Biochemist: The target is a DUF4101 domain-containing protein from Okeania, possibly just one domain of it: MVPVNDAPRLIGFSNADSSILTSESAVKVVRDWLEIKGEVLGSPPNRQLLSEYTVGAYYDKTWGTIDWLIKNRAYYTYDKPSVELVGNFQLSGKLATIDVQVYEFTTLHYIAGGTYPEPSSGIYRFTLEFSNGKWKIAKTTRLD

The starting binder is an antibody Fv: VH: EVQLQESGAELMKPGASVKISCKATGYTSPRYNIEWIKQRPGHSLEWIGEINVPISLTYYNEKVKGKVTFTADASSNTAYMQLSSLTSEDSAVYYCARNEGYIAYWGQGTTLTVSS VL: DIELTQSPATLSVTPGDSVSLSCRASQSVSPKLHWYQQKSHESPRLLIKYARNLMSGIPSRFSGSGSGTDFTLSINSVETEDFGVYFCQQDYNDPSTFGGGTKLDIK

Structure prediction before any mutation:
């Protein structure tokens, strides 16, 4: 298997040194979040897990989404998310951006009954921030 | 584009009741509540409460409990607020607004005047 | 009820000035603090959600900051279209509450 990290200091280093990021590993950060998002916004929601993957403005708005879900007795499920690199990877210190095509099949469930499928597809700029030894989602912007 | 259209201005006498409507048009997400907000002249905005239109789940400001009733017709994307036993303190502009986790869109406001 | 105190009550500026508007909460409301603009005889318009998330279509000269009990709306290089009243709102606890507003006036 080809090494998945093109940055200097590739082998034998701890997660504390993982502030070095490539376009491939940035896409993995986004994909890992989208794959765990159903646990964060599910029933029950998981705020601890939210803090492990997100920071800043994105953390704040997603926290608000959890509050909305609890108050309205609702939750999300997600099926078959996909993330494809579009380009424009930039890294500057502890901040990075990358443009990706995202497809999600999101379903909103009311506990009292009713399900509302909401598939989506779009191109997003993800801003990533290195925080507490891990790259996290800090902000998203819809581009298309 | 989501738009909220409220019913027209009302001139009412004390003791009467009034029902204000709020019709949503445009693309709508199933994740939304209709908020009701009062603004008297020279005063700030006051939250009256909200209704989740899909399941008719309501929350009221305790200060208006017994005076206000929210209903909704999900099939027409219309929410309603009824105010009863009107007094001059009820004279205000009443906004409906769409909450999707934050209040994104506001109606144009309904002016209610209660005078003897 | 969570009280939101906005200051100053009125702020008179010349276009091109940069300003900061304060909203202070009687207890922590983080991150559920939102900012609105209301022009005379118009409905409020959401500028910033969750303290710092700028809404789509709002000029980048607007920004939000703060957490806990202290929040700030900043406008870099005020333009003539920015004059009006600015409200903060919390929806951390019911009832949701609004600040008294800051009127941004032309000098």

What is the site like?

Structural biologist: It is a helical face with neighbouring strands. The light chain (LC) meets Ala57 through Asp67, the heavy chain (HC) meets Trp68, Asn72, Leu108, Tyr110, Tyr116 and Glu118, and both reach Lys71. Residues without a chain label are the target's, and numbering is sequential along each chain. No binder here has been made or tested; structures and binding effects are all predictions.

Biochemist: Call the best design so far the parent. Would LC Lys32Arg + LC Tyr50Asn be an upgrade?

Structural biologist: No, it is predicted to be a wash, so the parent stays. LC Arg32 gives up the lysine's salt bridge to Asp67, and LC Asn50 keeps Asp60 but leaves Lys61 and Gly64. The contacts don't explain why this costs so little.

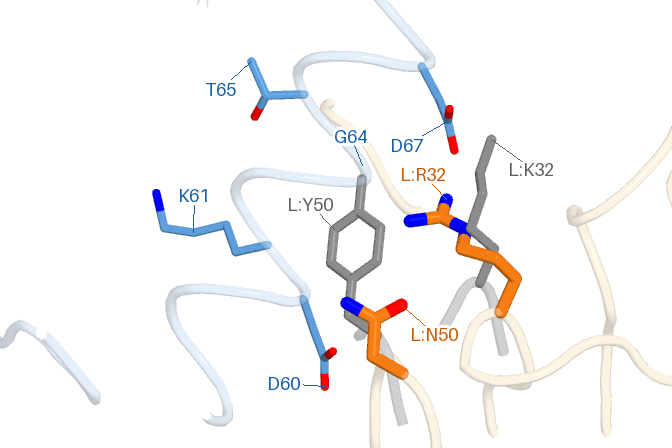
LC Tyr50Asn + LC Lys32Arg near Asp60, Lys61, Gly64 and Asp67, with old side chains gray, new ones orange and the target blue. These views use one predicted model apiece and draw its polar contacts as dashes; a bond that most other predictions lack is treated as absent in the text.

Biochemist: Is binding preserved with HC Asn52His + HC Leu57Arg?

Structural biologist: No, predicted binding falls sharply. In the parent, HC Asn52 hydrogen-bonds to Asn72 and Tyr110, and HC Leu57 lies against Asn72 and Arg73. The variant finds no reliable placement. Histidine may be too bulky, or arginine may repel Arg73.

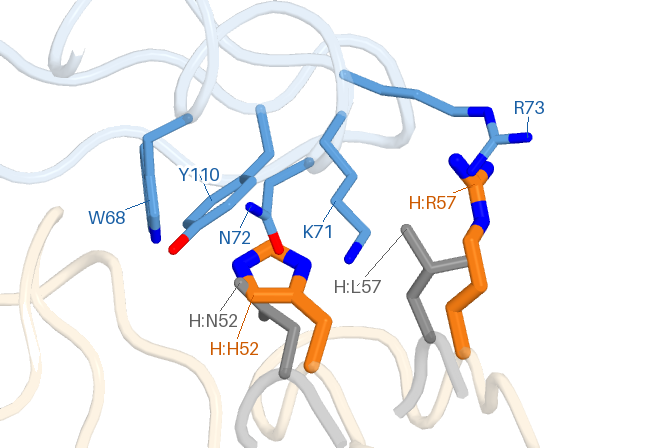
HC Asn52His + HC Leu57Arg overlaid on the parent's pose, near Asn72, Arg73 and Tyr110.

Biochemist: What does HC Pro30Ala + LC Asp94Asn do to complex formation?

Structural biologist: It is predicted to favour it, making this the parent. HC Ala30 leaves Leu108, keeps Tyr110 and Tyr116, and adds a backbone hydrogen bond to Glu118, plausibly through the amide hydrogen that proline lacks. LC Asn94 loses the salt bridge to Lys71, as does HC Glu50, so those bridges seem dispensable.

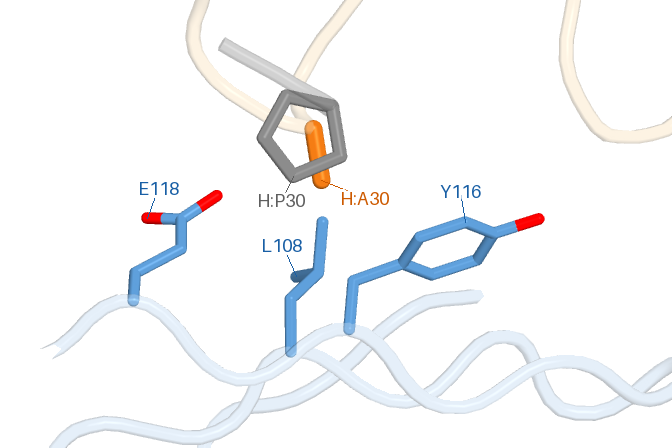
HC Pro30Ala beside Leu108, Tyr116 and Glu118.

Biochemist: What do you expect from LC Pro31Phe + LC Arg52Lys, relative to the parent?

Structural biologist: Binding is likely impaired. LC Phe31 touches Asp60 and Trp63, just as proline does. LC Lys52 loses the arginine's salt bridge to Asp60 and its contact with Gly56 and Ala57, so positive charge alone may not suffice.

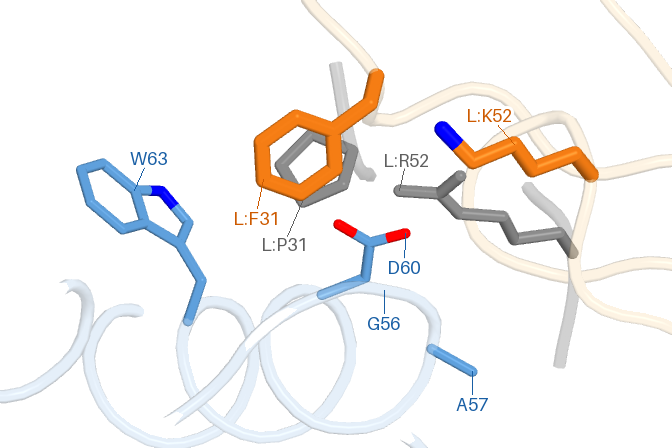
LC Pro31Phe + LC Arg52Lys near Gly56, Ala57, Asp60 and Trp63.

Biochemist: How would HC Arg31Tyr + LC Asn53Leu change the interaction?

Structural biologist: It is predicted to weaken it greatly. HC Tyr31 retains the arginine's contacts with Thr65 and Trp68. LC Leu53 still touches Ala57, but its hydrocarbon side chain cannot replace the asparagine's hydrogen bond to that backbone, a possible source of the loss.

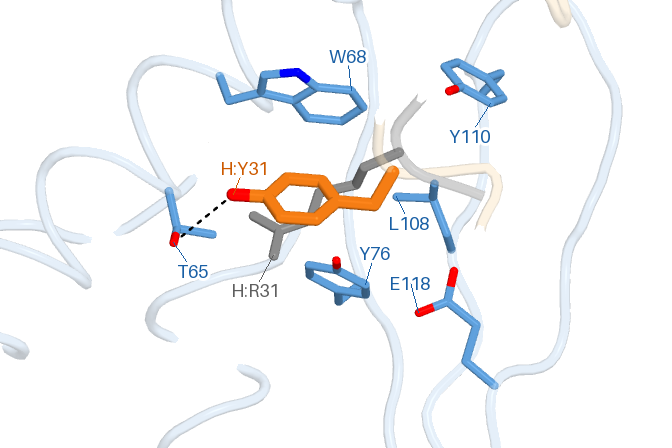
HC Arg31Tyr near Thr65 and Trp68.

Biochemist: Is HC Ala30Val + HC Gly101Met + LC Tyr50Phe beneficial, detrimental or neutral?

Structural biologist: Beneficial in the model, and all three carry forward. Where glycine only grazes Trp68, HC Met101 nestles against Thr65, Trp68 and Tyr76, plausibly filling a hydrophobic gap. HC Val30 disengages, while HC Arg31 shifts to Tyr110, Tyr116 and Glu118. LC Phe50 keeps Lys61 and Gly64 but leaves Asp60. No single edit can claim the gain.

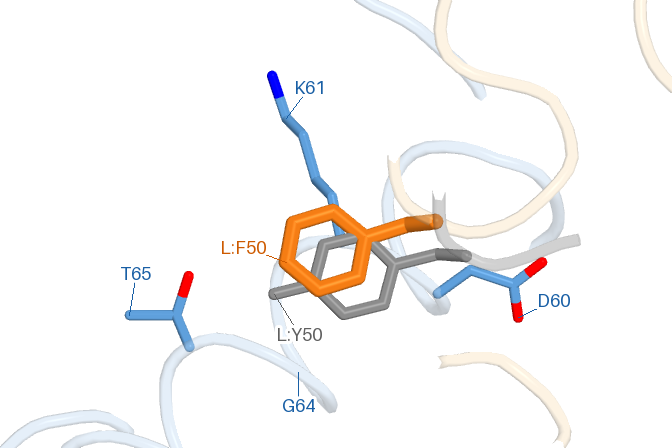
LC Tyr50Phe beside Asp60, Lys61 and Gly64.

Biochemist: Suppose we swap in HC Val30Pro + LC Pro31Phe + LC Ala51Arg. An upgrade?

Structural biologist: No, a predicted downgrade. HC Pro30 re-engages the strands, LC Phe31 additionally reaches Tyr59, and LC Arg51 forms a salt bridge to Asp60 where alanine has no contact. However, HC Arg31 loses Tyr110 and Tyr116, and HC Tyr32 loses Trp68. That rearrangement may outweigh the additions.

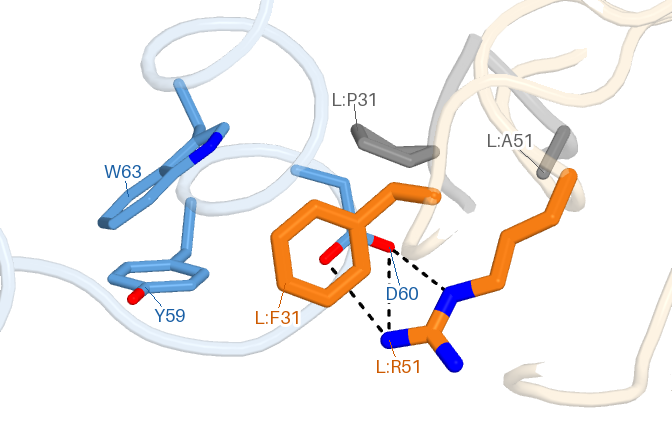
LC Pro31Phe + LC Ala51Arg near Tyr59, Asp60 and Trp63.

Biochemist: Does binding survive HC Met101Asp + LC Phe50Tyr?

Structural biologist: It is predicted to be much reduced. HC Asp101 gains a salt bridge to Lys61 and a hydrogen bond to Thr65, but abandons Trp68 and Tyr76. LC Tyr50 recovers Asp60. Polar bonds probably repay neither the lost aromatic contact nor the cost of stripping water from a carboxylate.

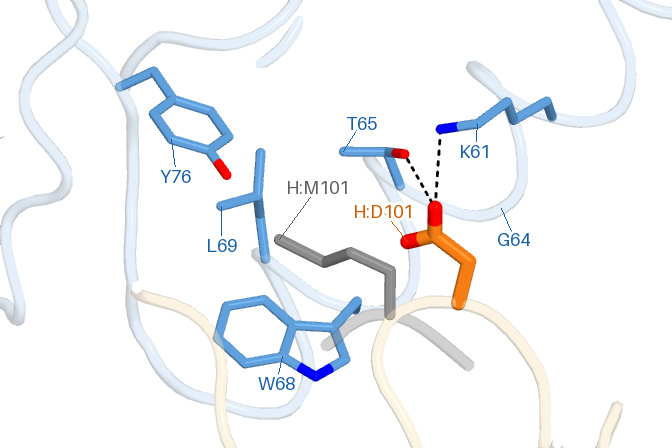
HC Met101Asp among Lys61, Thr65, Trp68 and Tyr76.

Biochemist: Predict the effect of HC Val30Phe + LC Ala51Arg on complex formation.

Structural biologist: The model favours it, and this becomes the parent. HC Phe30, like valine, has no lasting target contact, while LC Arg51 adds a salt bridge to Asp60. That bridge is the likelier contributor, though it also appears in an earlier design that loses ground, so context seems to matter.

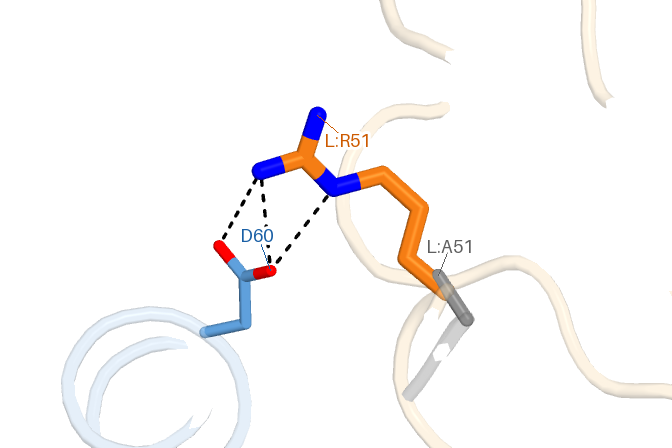
LC Ala51Arg beside Asp60.

Biochemist: How should HC Arg31Asn + HC Met101Gly + LC Lys32Ala compare with the parent?

Structural biologist: Binding is likely to be severely impaired. HC Asn31 trades Tyr110 and Tyr116 for Trp68, HC Gly101 vacates the methionine's niche, and LC Ala32 loses the Asp67 salt bridge. HC Tyr32 also loses its contacts, so the damage may be cumulative.

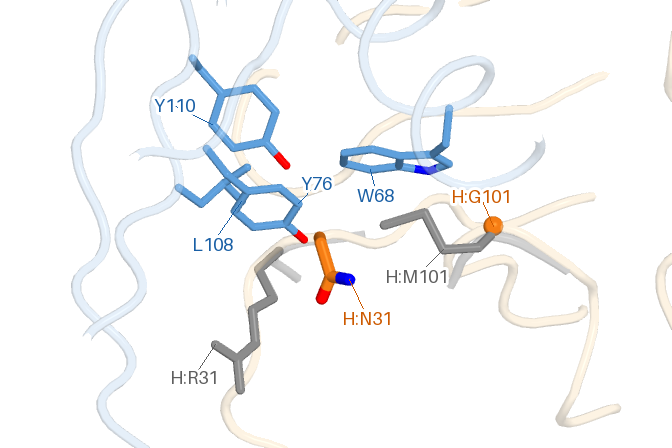
HC Arg31Asn + HC Met101Gly near Trp68, Tyr76 and Tyr110, with the parent overlaid on the new pose.

Biochemist: How would the interaction respond to HC Met101Ala + LC Asp91Arg?

Structural biologist: It would weaken greatly, by prediction. HC Ala101 touches Trp68 but falls short of Thr65 and Tyr76. LC Arg91 loses the aspartate's backbone hydrogen bond to Lys71, perhaps because the two positive side chains repel.

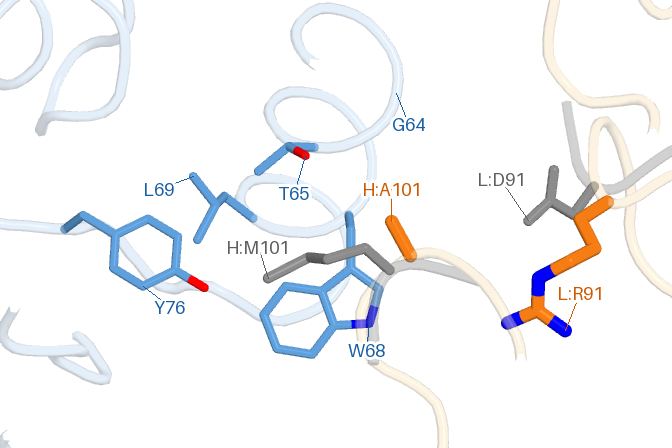
HC Met101Ala + LC Asp91Arg, shown with Thr65, Trp68 and Tyr76.

Biochemist: Choose a label for LC Phe50Leu + LC Arg52Pro: beneficial, detrimental or neutral.

Structural biologist: Strongly detrimental in the model. The phenylalanine spans Asp60, Lys61 and Gly64 in this parent, whereas LC Leu50 meets only Lys61. LC Pro52 keeps Ala57 but forfeits the Asp60 salt bridge and a hydrogen bond to the Gly56 backbone, both beyond proline's side-chain chemistry.

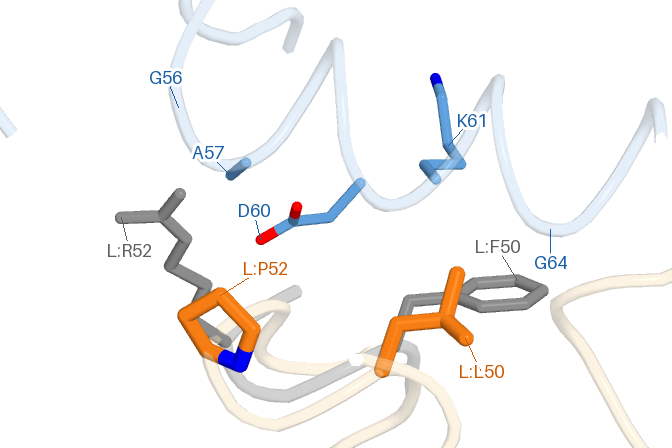
LC Phe50Leu + LC Arg52Pro near Gly56, Ala57, Asp60, Lys61 and Gly64.

Biochemist: Would HC Pro54Asn + LC Arg52Lys be an upgrade?

Structural biologist: No, a large predicted downgrade. HC Asn54 keeps Tyr110 but loses Tyr116. LC Lys52 stays beside Gly56 and Ala57 without bonding to Gly56 or Asp60. Arginine's longer, forked tip seems better at holding both, though the heavy-chain edit may share the blame.

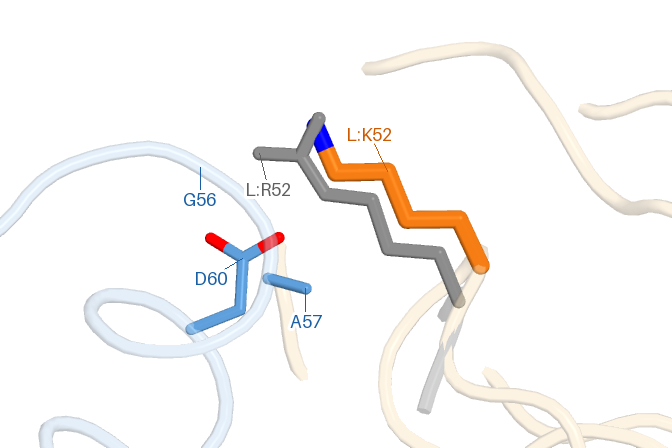
LC Arg52Lys beside Gly56, Ala57 and Asp60.

Biochemist: Is binding preserved with HC Asn99Lys + LC Asn53Ser?

Structural biologist: No, it is predicted to drop. HC Lys99 loses the asparagine's hydrogen bond to Trp68, although other heavy-chain residues pick up that partner. LC Ser53 loses Lys61 and the bond to the Ala57 backbone, probably because it is too short.

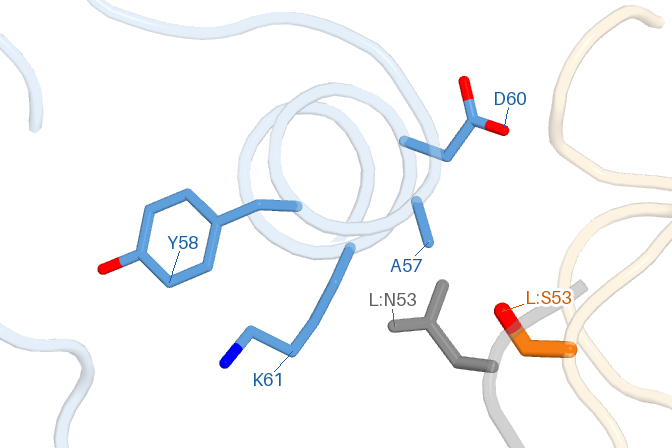
LC Asn53Ser near Ala57 and Lys61.

Biochemist: How does complex formation fare with HC Tyr27Phe + HC Tyr32Arg?

Structural biologist: It is predicted to be strongly disfavoured. HC Phe27 gives up only a glancing contact with Pro117 and Glu118. HC Tyr32 sets its ring against Trp68 and Leu108 and hydrogen-bonds to Glu118, whereas arginine merely brushes Tyr110. That looks like the larger loss.

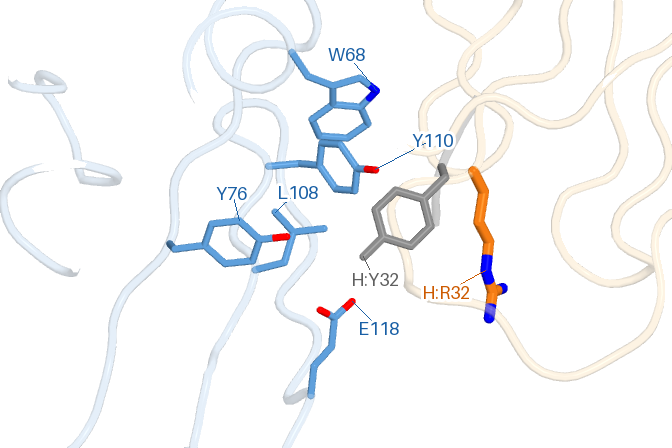
HC Tyr32Arg near Trp68, Leu108, Tyr110 and Glu118.

Biochemist: What is the expected outcome of HC Tyr27Phe + HC Pro54Ile against the parent?

Structural biologist: Binding is likely impaired. HC Phe27 again disengages, while HC Ile54 keeps the proline's contacts with Tyr110 and Tyr116. Yet HC Arg31 leaves those tyrosines and HC Tyr32 leaves Trp68, suggesting that the loop settles less well.

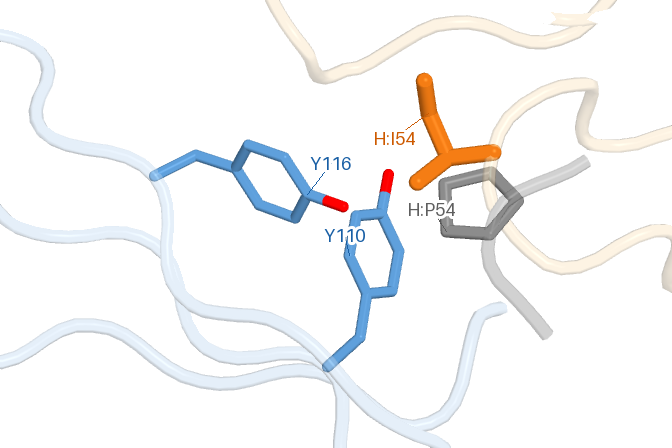
HC Pro54Ile beside Tyr110 and Tyr116.

Biochemist: Which design is best overall?

Structural biologist: The one carrying HC Pro30Phe + HC Gly101Met + LC Tyr50Phe + LC Ala51Arg + LC Asp94Asn. It has a confidently modelled interface and is predicted to bind far better than the start: VH: EVQLQESGAELMKPGASVKISCKATGYTSFRYNIEWIKQRPGHSLEWIGEINVPISLTYYNEKVKGKVTFTADASSNTAYMQLSSLTSEDSAVYYCARNEMYIAYWGQGTTLTVSS VL: DIELTQSPATLSVTPGDSVSLSCRASQSVSPKLHWYQQKSHESPRLLIKFRRNLMSGIPSRFSGSGSGTDFTLSINSVETEDFGVYFCQQDYNNPSTFGGGTKLDIK

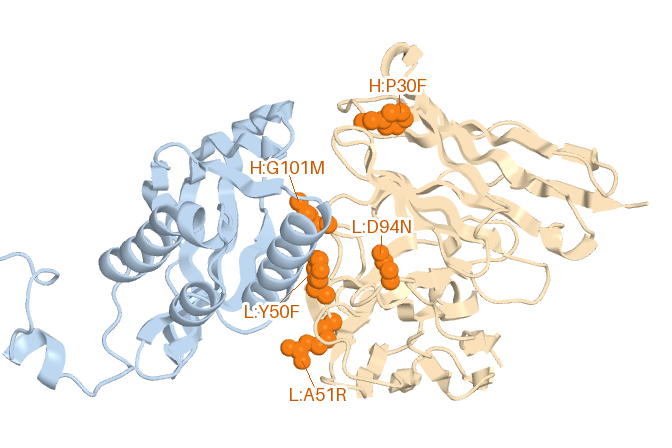
The final complex, with the target pale blue, the binder pale orange and side chains that differ from the start as orange spheres.

Biochemist: So what does this target want from a binder?

Structural biologist: The edits come in groups, so individual preferences are inferences. Around Trp68, the predictions favour a long hydrophobic side chain at HC Met101, an aromatic one at HC Tyr32 and a hydrogen-bonding amide at HC Asn99. At Tyr110 and Tyr116, they favour keeping HC Arg31 and compact HC Pro54, with HC Asn52 linking Tyr110 to Asn72.

Along the helix, they favour LC Arg51 and LC Arg52 against Asp60, LC Asn53 bonding to the Ala57 backbone, and LC Phe50 lying over Lys61 and Gly64. LC Pro31, LC Lys32 and LC Asp91 complete the contact at Trp63, Asp67 and Lys71.

They argue against shrinking or charging HC Met101, replacing LC Arg52 even with lysine, enlarging LC Pro31, and placing arginine at HC 57 or LC 91, near the target's positive charges. Extra contacts alone are a poor guide, especially when neighbouring residues lose theirs.